# Mutating a nanobody against endoribonuclease YbeY

Target, endoribonuclease YbeY from Dehalococcoidia: MSILHSCAIMSTMEIDILFDDGFEGCLDEEWLHVIIESALKAENAGDNIEMSLLVTGQERIHRLNKEYRKIDKPTDVLSFAMEDEYHSEDGEDLSFVGFADDVRHLGEVIISFPQAIMQAEDHRHSVKKEVVILIIHGVLHLLGYDHMEDGEADIMEAREKIILESLSGDLL

Starting nanobody, numbered sequentially rather than by an antibody scheme: QVQLVESGGGLVQAGGSLRLSCAASGSDFSSYDFGWYRQAPGKQRELVAAIFAKGGIYYADSVKGRFTLSRDNAKNTVYLQMNSLKPEDTAVYYCNVFNVGNYWGQGTQVTVSS

This is the structural model for those sequences.
């Protein structure tokens, strides 16, 4: 298709990045966008995608973890997948072609920046690298990976490693 | 390559105030993100507050509303103003730079007596 003009034809990934109060400027928004886009492209997720990332603190992620996972403690990353809206169990595997006509709403990844800071120190690497690891983990969950069983965890960890290794050193 | 020196710790009665300072050496103070950690005896080190080069400030729930973090780029110093101190704030407080490497000060003792 010709790109004679108009950004309206070109834009296909809608990645919203939000910062809670107190975290504005803790991370570069454009950098976060590139990381998420790179993870989605490495997983061949397609171009018609919407998702969001929220960078927050321990209090909010704790409330969310308790409310939605019934776990009364903070965590480093949560993912809220919108699978049911796209994949009614369905159903429409053959309609994958029809799927390309619609925006795929993956959901939201939420990370605790204080937790990332603490884990980076524990892991002896940069906070930026820790954030990348958490974003990749969250994105894979939105794409349907799971790690509750041993075989699933191995597959997800392998994908995480591949994506992380595919990133330019400048991004880390 | 970044050296951090904390000061301002000491003994204070509950309800009192202290102001900690973290002086940083290095060529580009204004680009550093700073964290304040504390470690009480027998406990794990915890992040208390962080101030980011681009302006955001984080406070742990245990200190929110009582502690205020600020930076003075002209003096290459970060300040932690600690008000309404409680005995549970007793700890060694450490300054940390975490976005251009991982650099730590030697720590300064804060003791809050009841």
């Amino acid at each position: 298709m010709s790109i004679l003009h108009s950004c309206a034809i070109m834009s296909t990934m809608e990645i919203d990045i939000l910062f809670d109060d107190g975290f504005e400027g803790c991370l570069d928004e454009e950098w976060l966008h590139v990381i998420i886009e790179s993870a989605l492209k490495a997983e061949n997720a397609g171009d018609n995608i919407e998702m969001s990332l929220l960078v927050t603190g321990q209090e909010r992620i704790h409330r969310l973890n308790k409310e939605y996972r019934k776990i009364d403690k903070p965590t480093d990353v949560l993912s809220f997948a919108m699978e049911d809206e796209y994949h009614s169990e369905d159903g429409e595997d053959l309609s994958f072609v029809g799927f390309a006509d619609d925006v795929r709403h993956l959901g939201e990844v939420i990370i605790s920046f204080p937790q990332a800071i603490m884990q980076a120190e524990d892991h002896r690497h940069s906070v930026k690298k820790e954030v990348v690891i958490l974003i990749i983990h969250g994105v894979l969950h939105l794409l349907g990976y799971d790690h509750m069983e041993d075989g699933e965890a191995d597959i997800m960890e392998a994908r995480e490693k591949i994506i992380l290794e595919s990133l330019s050193g400048d991004l880390l | 390559q970044v050296q951090l020196v904390e000061s301002g710790g000491g003994l204070v009665q509950a309800g009192g105030s202290l102001r900690l300072s973290c002086a940083a050496s290095g060529s580009d103070f204004s680009s550093y993100d700073f964290g304040w950690y504390r470690q009480a005896p027998g406990k794990q080190r915890e992040l208390v507050a962080a101030i980011f080069a681009k302006g955001g400030i984080y406070y742990a729930d245990s200190v929110k509303g009582r502690f205020t973090l600020s930076r003075d780029n002209a003096k290459n110093t970060v300040y932690l103003q600690m008000n309404s101190l409680k005995p549970e704030d007793t700890a060694v407080y450490y300054c940390n730079v975490f976005n251009v490497g991982n650099y730590w000060g030697q720590g300064t003792q804060v003791t809050v007596s009841s």

All structures and binding outcomes here were predicted by computation, not measured.

## 1. G55A

Binder Gly55, in CDR2, had no assignable contacts because the starting design could not be placed reliably on the target. With G55A, the predicted association seemed to deteriorate, and the start remained the running best. The mutant also lacked a reliable placement, so contacts could not explain the loss.

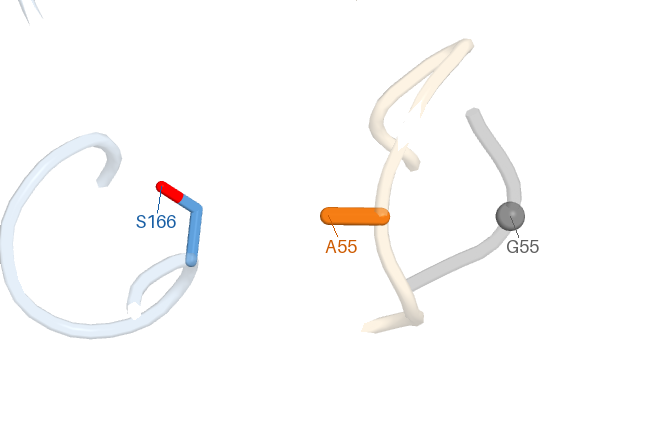
G55A near target Ser166, with the old binder overlaid on the new pose (old side chain gray, new one orange, target residues blue). In every panel, a dashed line is a polar contact in that particular model; only those that persist from model to model count as bonds in the text.

## 2. F52A

Binder Phe52, also in CDR2, likewise had no known partners. Modelling F52A suggested poorer binding, and the mutation was dropped. The complex stayed uncertain, leaving no structural account of the missing ring's effect.

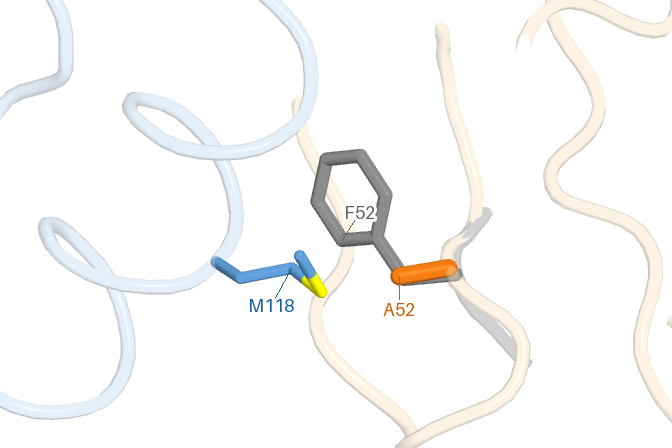
F52A near target Met118, with the old binder overlaid on the new pose.

## 3. F98I

Binder Phe98, in CDR3, had no defined contacts either. Predicted affinity improved after F98I, and this mutant became the running best. The nanobody now settled into a credible position, with Ile98 against target Ile117. A smaller side chain may have fitted more easily beside that helix.

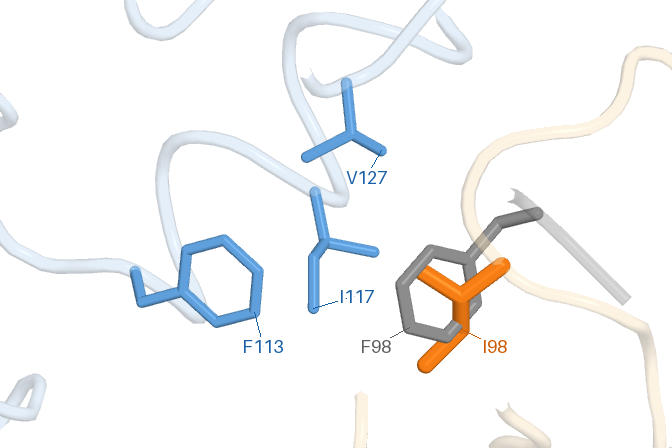
F98I with target Phe113, Ile117 and Val127.

## 4. V100G

Binder Val100, in CDR3, made no consistent contact with the target. The modelled interface after V100G was much less stable, so valine stayed. The binding mode became uncertain, perhaps because glycine loosened the loop.

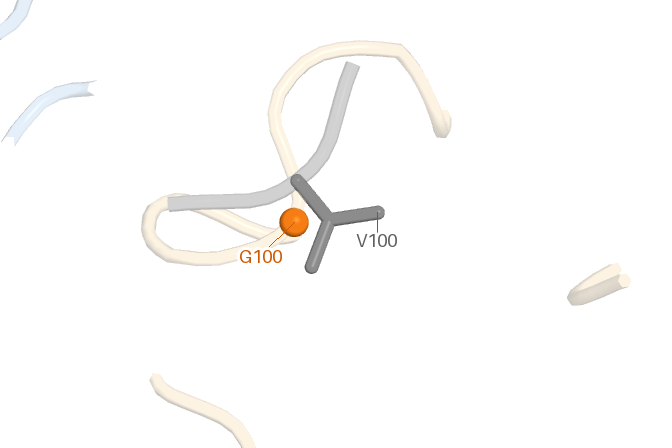
V100G, with no target residue near enough to draw.

## 5. N99V

Binder Asn99 rested against target Val127. Once N99V was made, the nanobody was expected to grip far more loosely than the running best. No dependable complex emerged. Although valine might seem a match for a hydrophobic neighbour, its branching or lack of polarity may have disturbed CDR3.

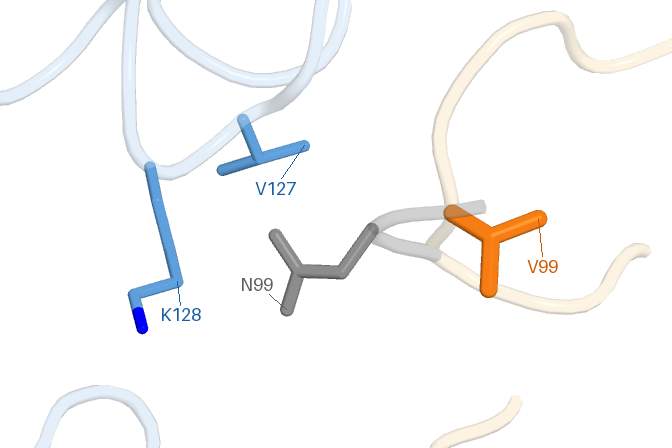
N99V with target Val127 and Lys128.

## 6. Y58N

Binder Tyr58, in CDR2, lay against target Phe23 and Pro114. Built from the running best, the Y58N mutant was predicted to be the stronger binder and was carried forward. Asn58 touched target Gly22 and Phe23, suggesting that a shorter side chain sat more comfortably against this loop.

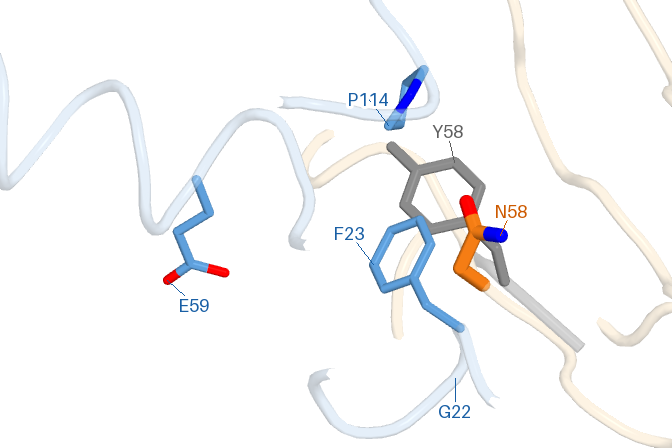
Y58N with target Gly22, Phe23, Glu59 and Pro114.

## 7. V100G

In the F98I/Y58N background, binder Val100 still had no regular partner on the target. With V100G, the computed association seemed to weaken, and valine was kept. Gly100 made no lasting contact either, so any effect probably came through the loop's conformation.

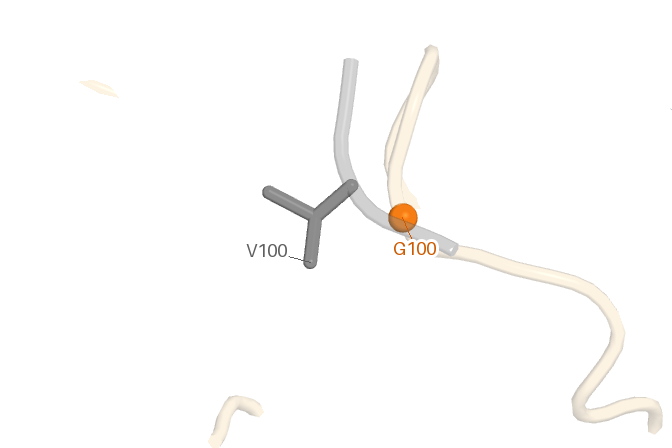
V100G, with no target residue within drawing range.

## 8. F52L

Binder Phe52 now nestled against target Phe23, Cys26 and Phe113. Modelling F52L suggested much poorer binding, and the mutant was set aside. It could not be positioned with confidence. Leucine is hydrophobic too, but probably could not replace a broad ring among these aromatic neighbours.

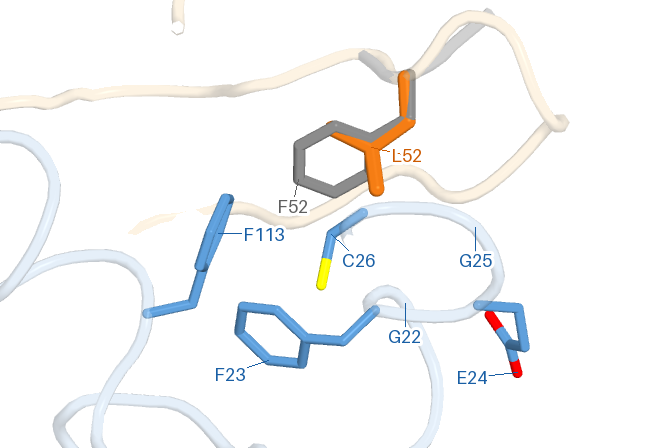
F52L overlaid on the earlier pose, with target Gly22 through Cys26 and Phe113.

## 9. I57T

Binder Ile57 shared a backbone-to-backbone hydrogen bond with target Gly22. Predicted affinity fell sharply after I57T, so isoleucine stayed. Thr57 only grazed Gly22. The larger, nonpolar side chain may have helped hold the CDR2 backbone in position for bonding.

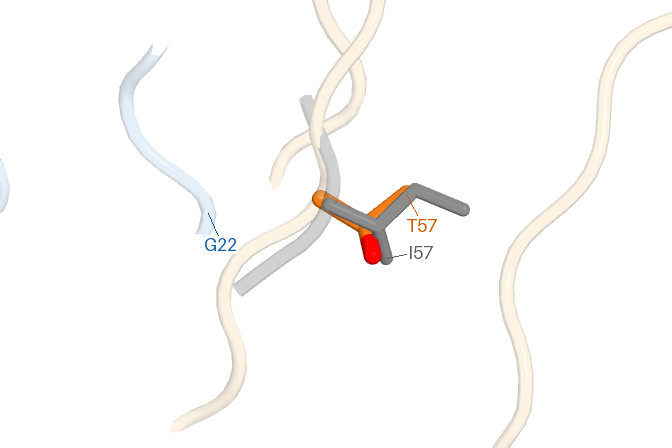
I57T with target Gly22.

## 10. F52N

This mutation put a small amide in place of binder Phe52, which contacted target Phe23, Cys26 and Phe113. The interface after F52N was predicted to be far less stable, and phenylalanine was retained. No clear binding mode remained, plausibly because asparagine offered too little surface for this hydrophobic patch.

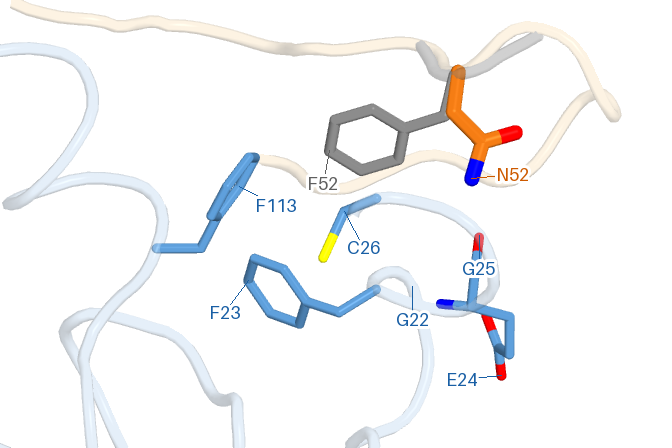
F52N overlaid on the earlier pose, with target Gly22 through Cys26 and Phe113.

## 11. G56Y

The backbone of binder Gly56 was hydrogen-bonded to that of target Glu24. With G56Y in place, the nanobody was expected to hold on much more loosely than the running best. Its placement became unreliable. Tyrosine may have crowded the close approach or disfavoured a backbone shape open to glycine.

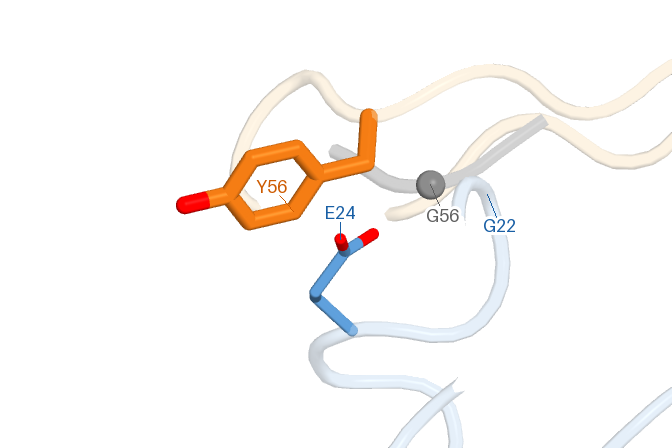
G56Y with target Gly22 and Glu24.

## 12. K54L

Binder Lys54, in CDR2, leaned on target Gly25. The K54L mutant was modelled as much the weaker binder and was discarded. Leu54 still touched Gly25, and binder Arg45 even gained a salt bridge to target Glu121, so the contacts did not explain the decline.

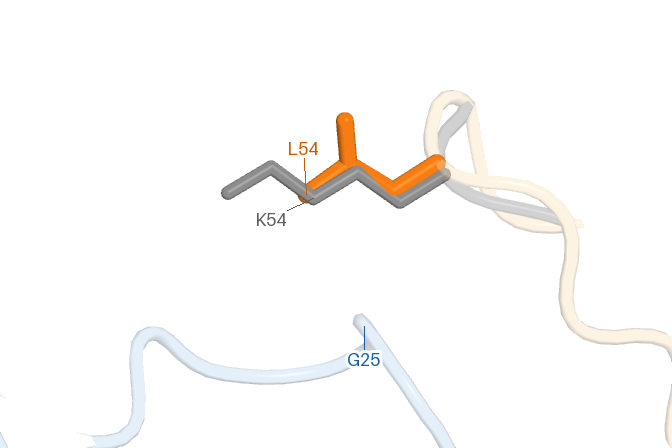
K54L with target Gly25.

## 13. I98S

Binder Ile98 sat against target Ile117. With I98S, the predicted association improved greatly, making F98S/Y58N, counted from the start, the running best.

Ser98 kept the Ile117 contact, while the binder's framework gained others: Tyr37 met target Pro114, Gln44 met target Met118, and the Arg45 backbone hydrogen-bonded to target Gln58. A smaller residue at position 98 plausibly let this whole face settle closer.

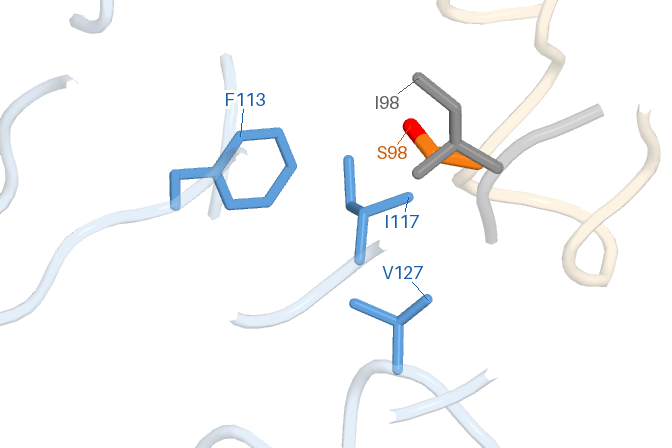
I98S with target Phe113, Ile117 and Val127.

## 14. N102G

Binder Asn102, in CDR3, hydrogen-bonded to the backbone of target Ile117 and touched target Val127. Calculations on N102G pointed to far poorer binding, so asparagine stayed. Gly102 had no persistent contact. Binder Gln44 also lost target Met118, and binder Gly55 lost its backbone bond to target Gly25, suggesting that Asn102 helped anchor the wider interface.

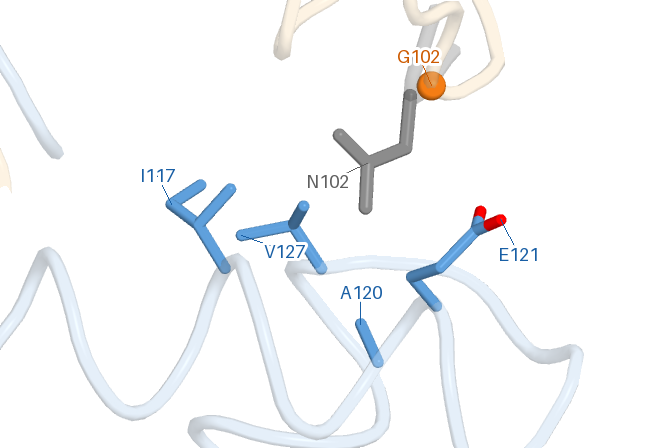
N102G with target Ile117, Ala120, Glu121 and Val127.

## 15. S98R

Binder Ser98 was in contact with target Ile117. Predicted affinity was greatly reduced after S98R, and serine was kept. The mutant had no trustworthy placement, probably because a long, charged side chain did not suit this close, hydrophobic spot.

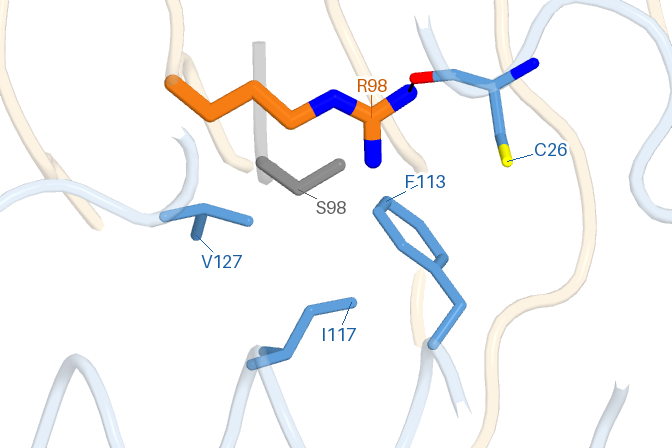
S98R with target Cys26, Phe113, Ile117 and Val127.

## 16. N58Q

In the running best, binder Asn58 hydrogen-bonded to the backbone of target Asp21, besides touching Gly22 and Phe23. The computed interface after N58Q was much less stable, and the mutation was dropped. Gln58 still touched both residues but lost the hydrogen bond. Its extra methylene likely carried the amide out of position.

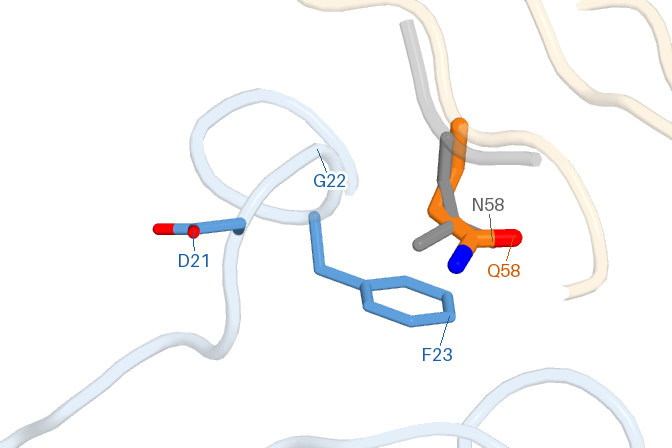
N58Q with target Asp21, Gly22 and Phe23.

## 17. N58Y

This mutation restored the original tyrosine in place of binder Asn58, the partner of target Asp21, Gly22 and Phe23. Once N58Y was made, the predicted grip was far looser than that of the running best. The complex became uncertain, consistent with a site that preferred a short amide to a bulky ring.

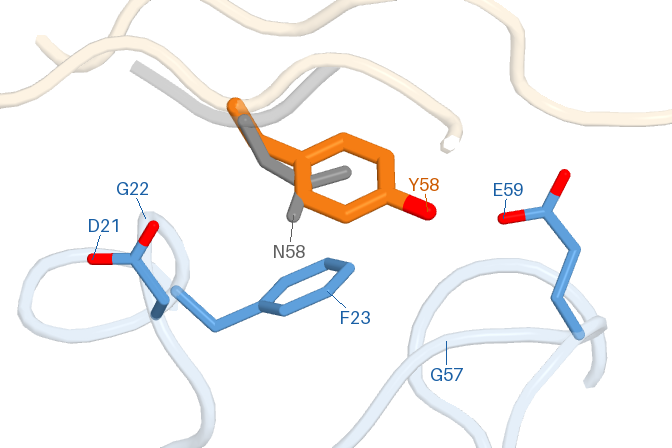
N58Y overlaid on the earlier pose, with target Asp21, Gly22, Phe23, Gly57 and Glu59.

## What the target wants from a binder

The best design overall was F98S/Y58N, with a confidently modelled interface and far better predicted binding than the start.

Its sequence: QVQLVESGGGLVQAGGSLRLSCAASGSDFSSYDFGWYRQAPGKQRELVAAIFAKGGINYADSVKGRFTLSRDNAKNTVYLQMNSLKPEDTAVYYCNVSNVGNYWGQGTQVTVSS

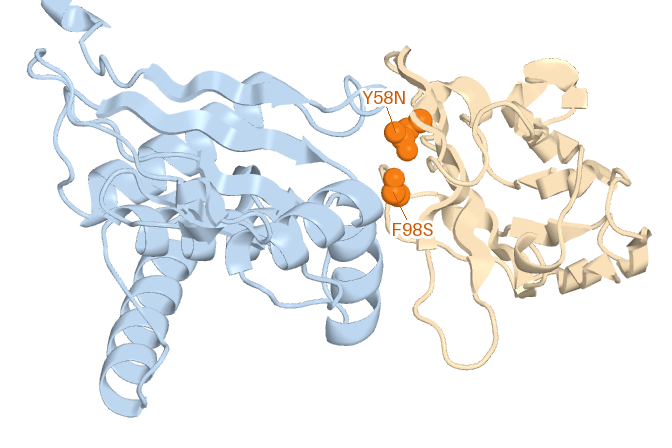
The final complex, with the target pale blue, the binder pale orange and the F98S/Y58N side chains as orange spheres.

Along the target loop from Asp21 to Cys26, the predictions favored a closely fitted CDR2. That meant an aromatic ring at binder position 52, which also reached target Phe113, and asparagine's short amide at 58. They also favored keeping Lys54, Gly55, Gly56 and Ile57, with Gly55 pairing its backbone with target Gly25 in the final model.

Against the helical surface around target Ile117 and Val127, they favored a small residue at binder position 98, with serine ahead of isoleucine and isoleucine ahead of phenylalanine. Asn102 supplied a hydrogen bond to the target backbone, and Asn99 and Val100 fared better than their replacements.

The binder's framework carried much of the remaining interface. Tyr37, Gln44, Arg45, Leu47 and Trp104 together covered target Pro114, Ile117, Met118 and nearby residues, while the backbones of Arg45 and Leu47 bonded to target Gln58. Binder Asp61 made a backbone hydrogen bond to target Glu59, despite their like charges. None of these positions was mutated, so their preferences remained untested.

The predictions disfavored bulk or positive charge at binder position 98, longer side chains at 58, loss of the ring at 52, added side chains at 55 or 56, and glycine at 100 or 102.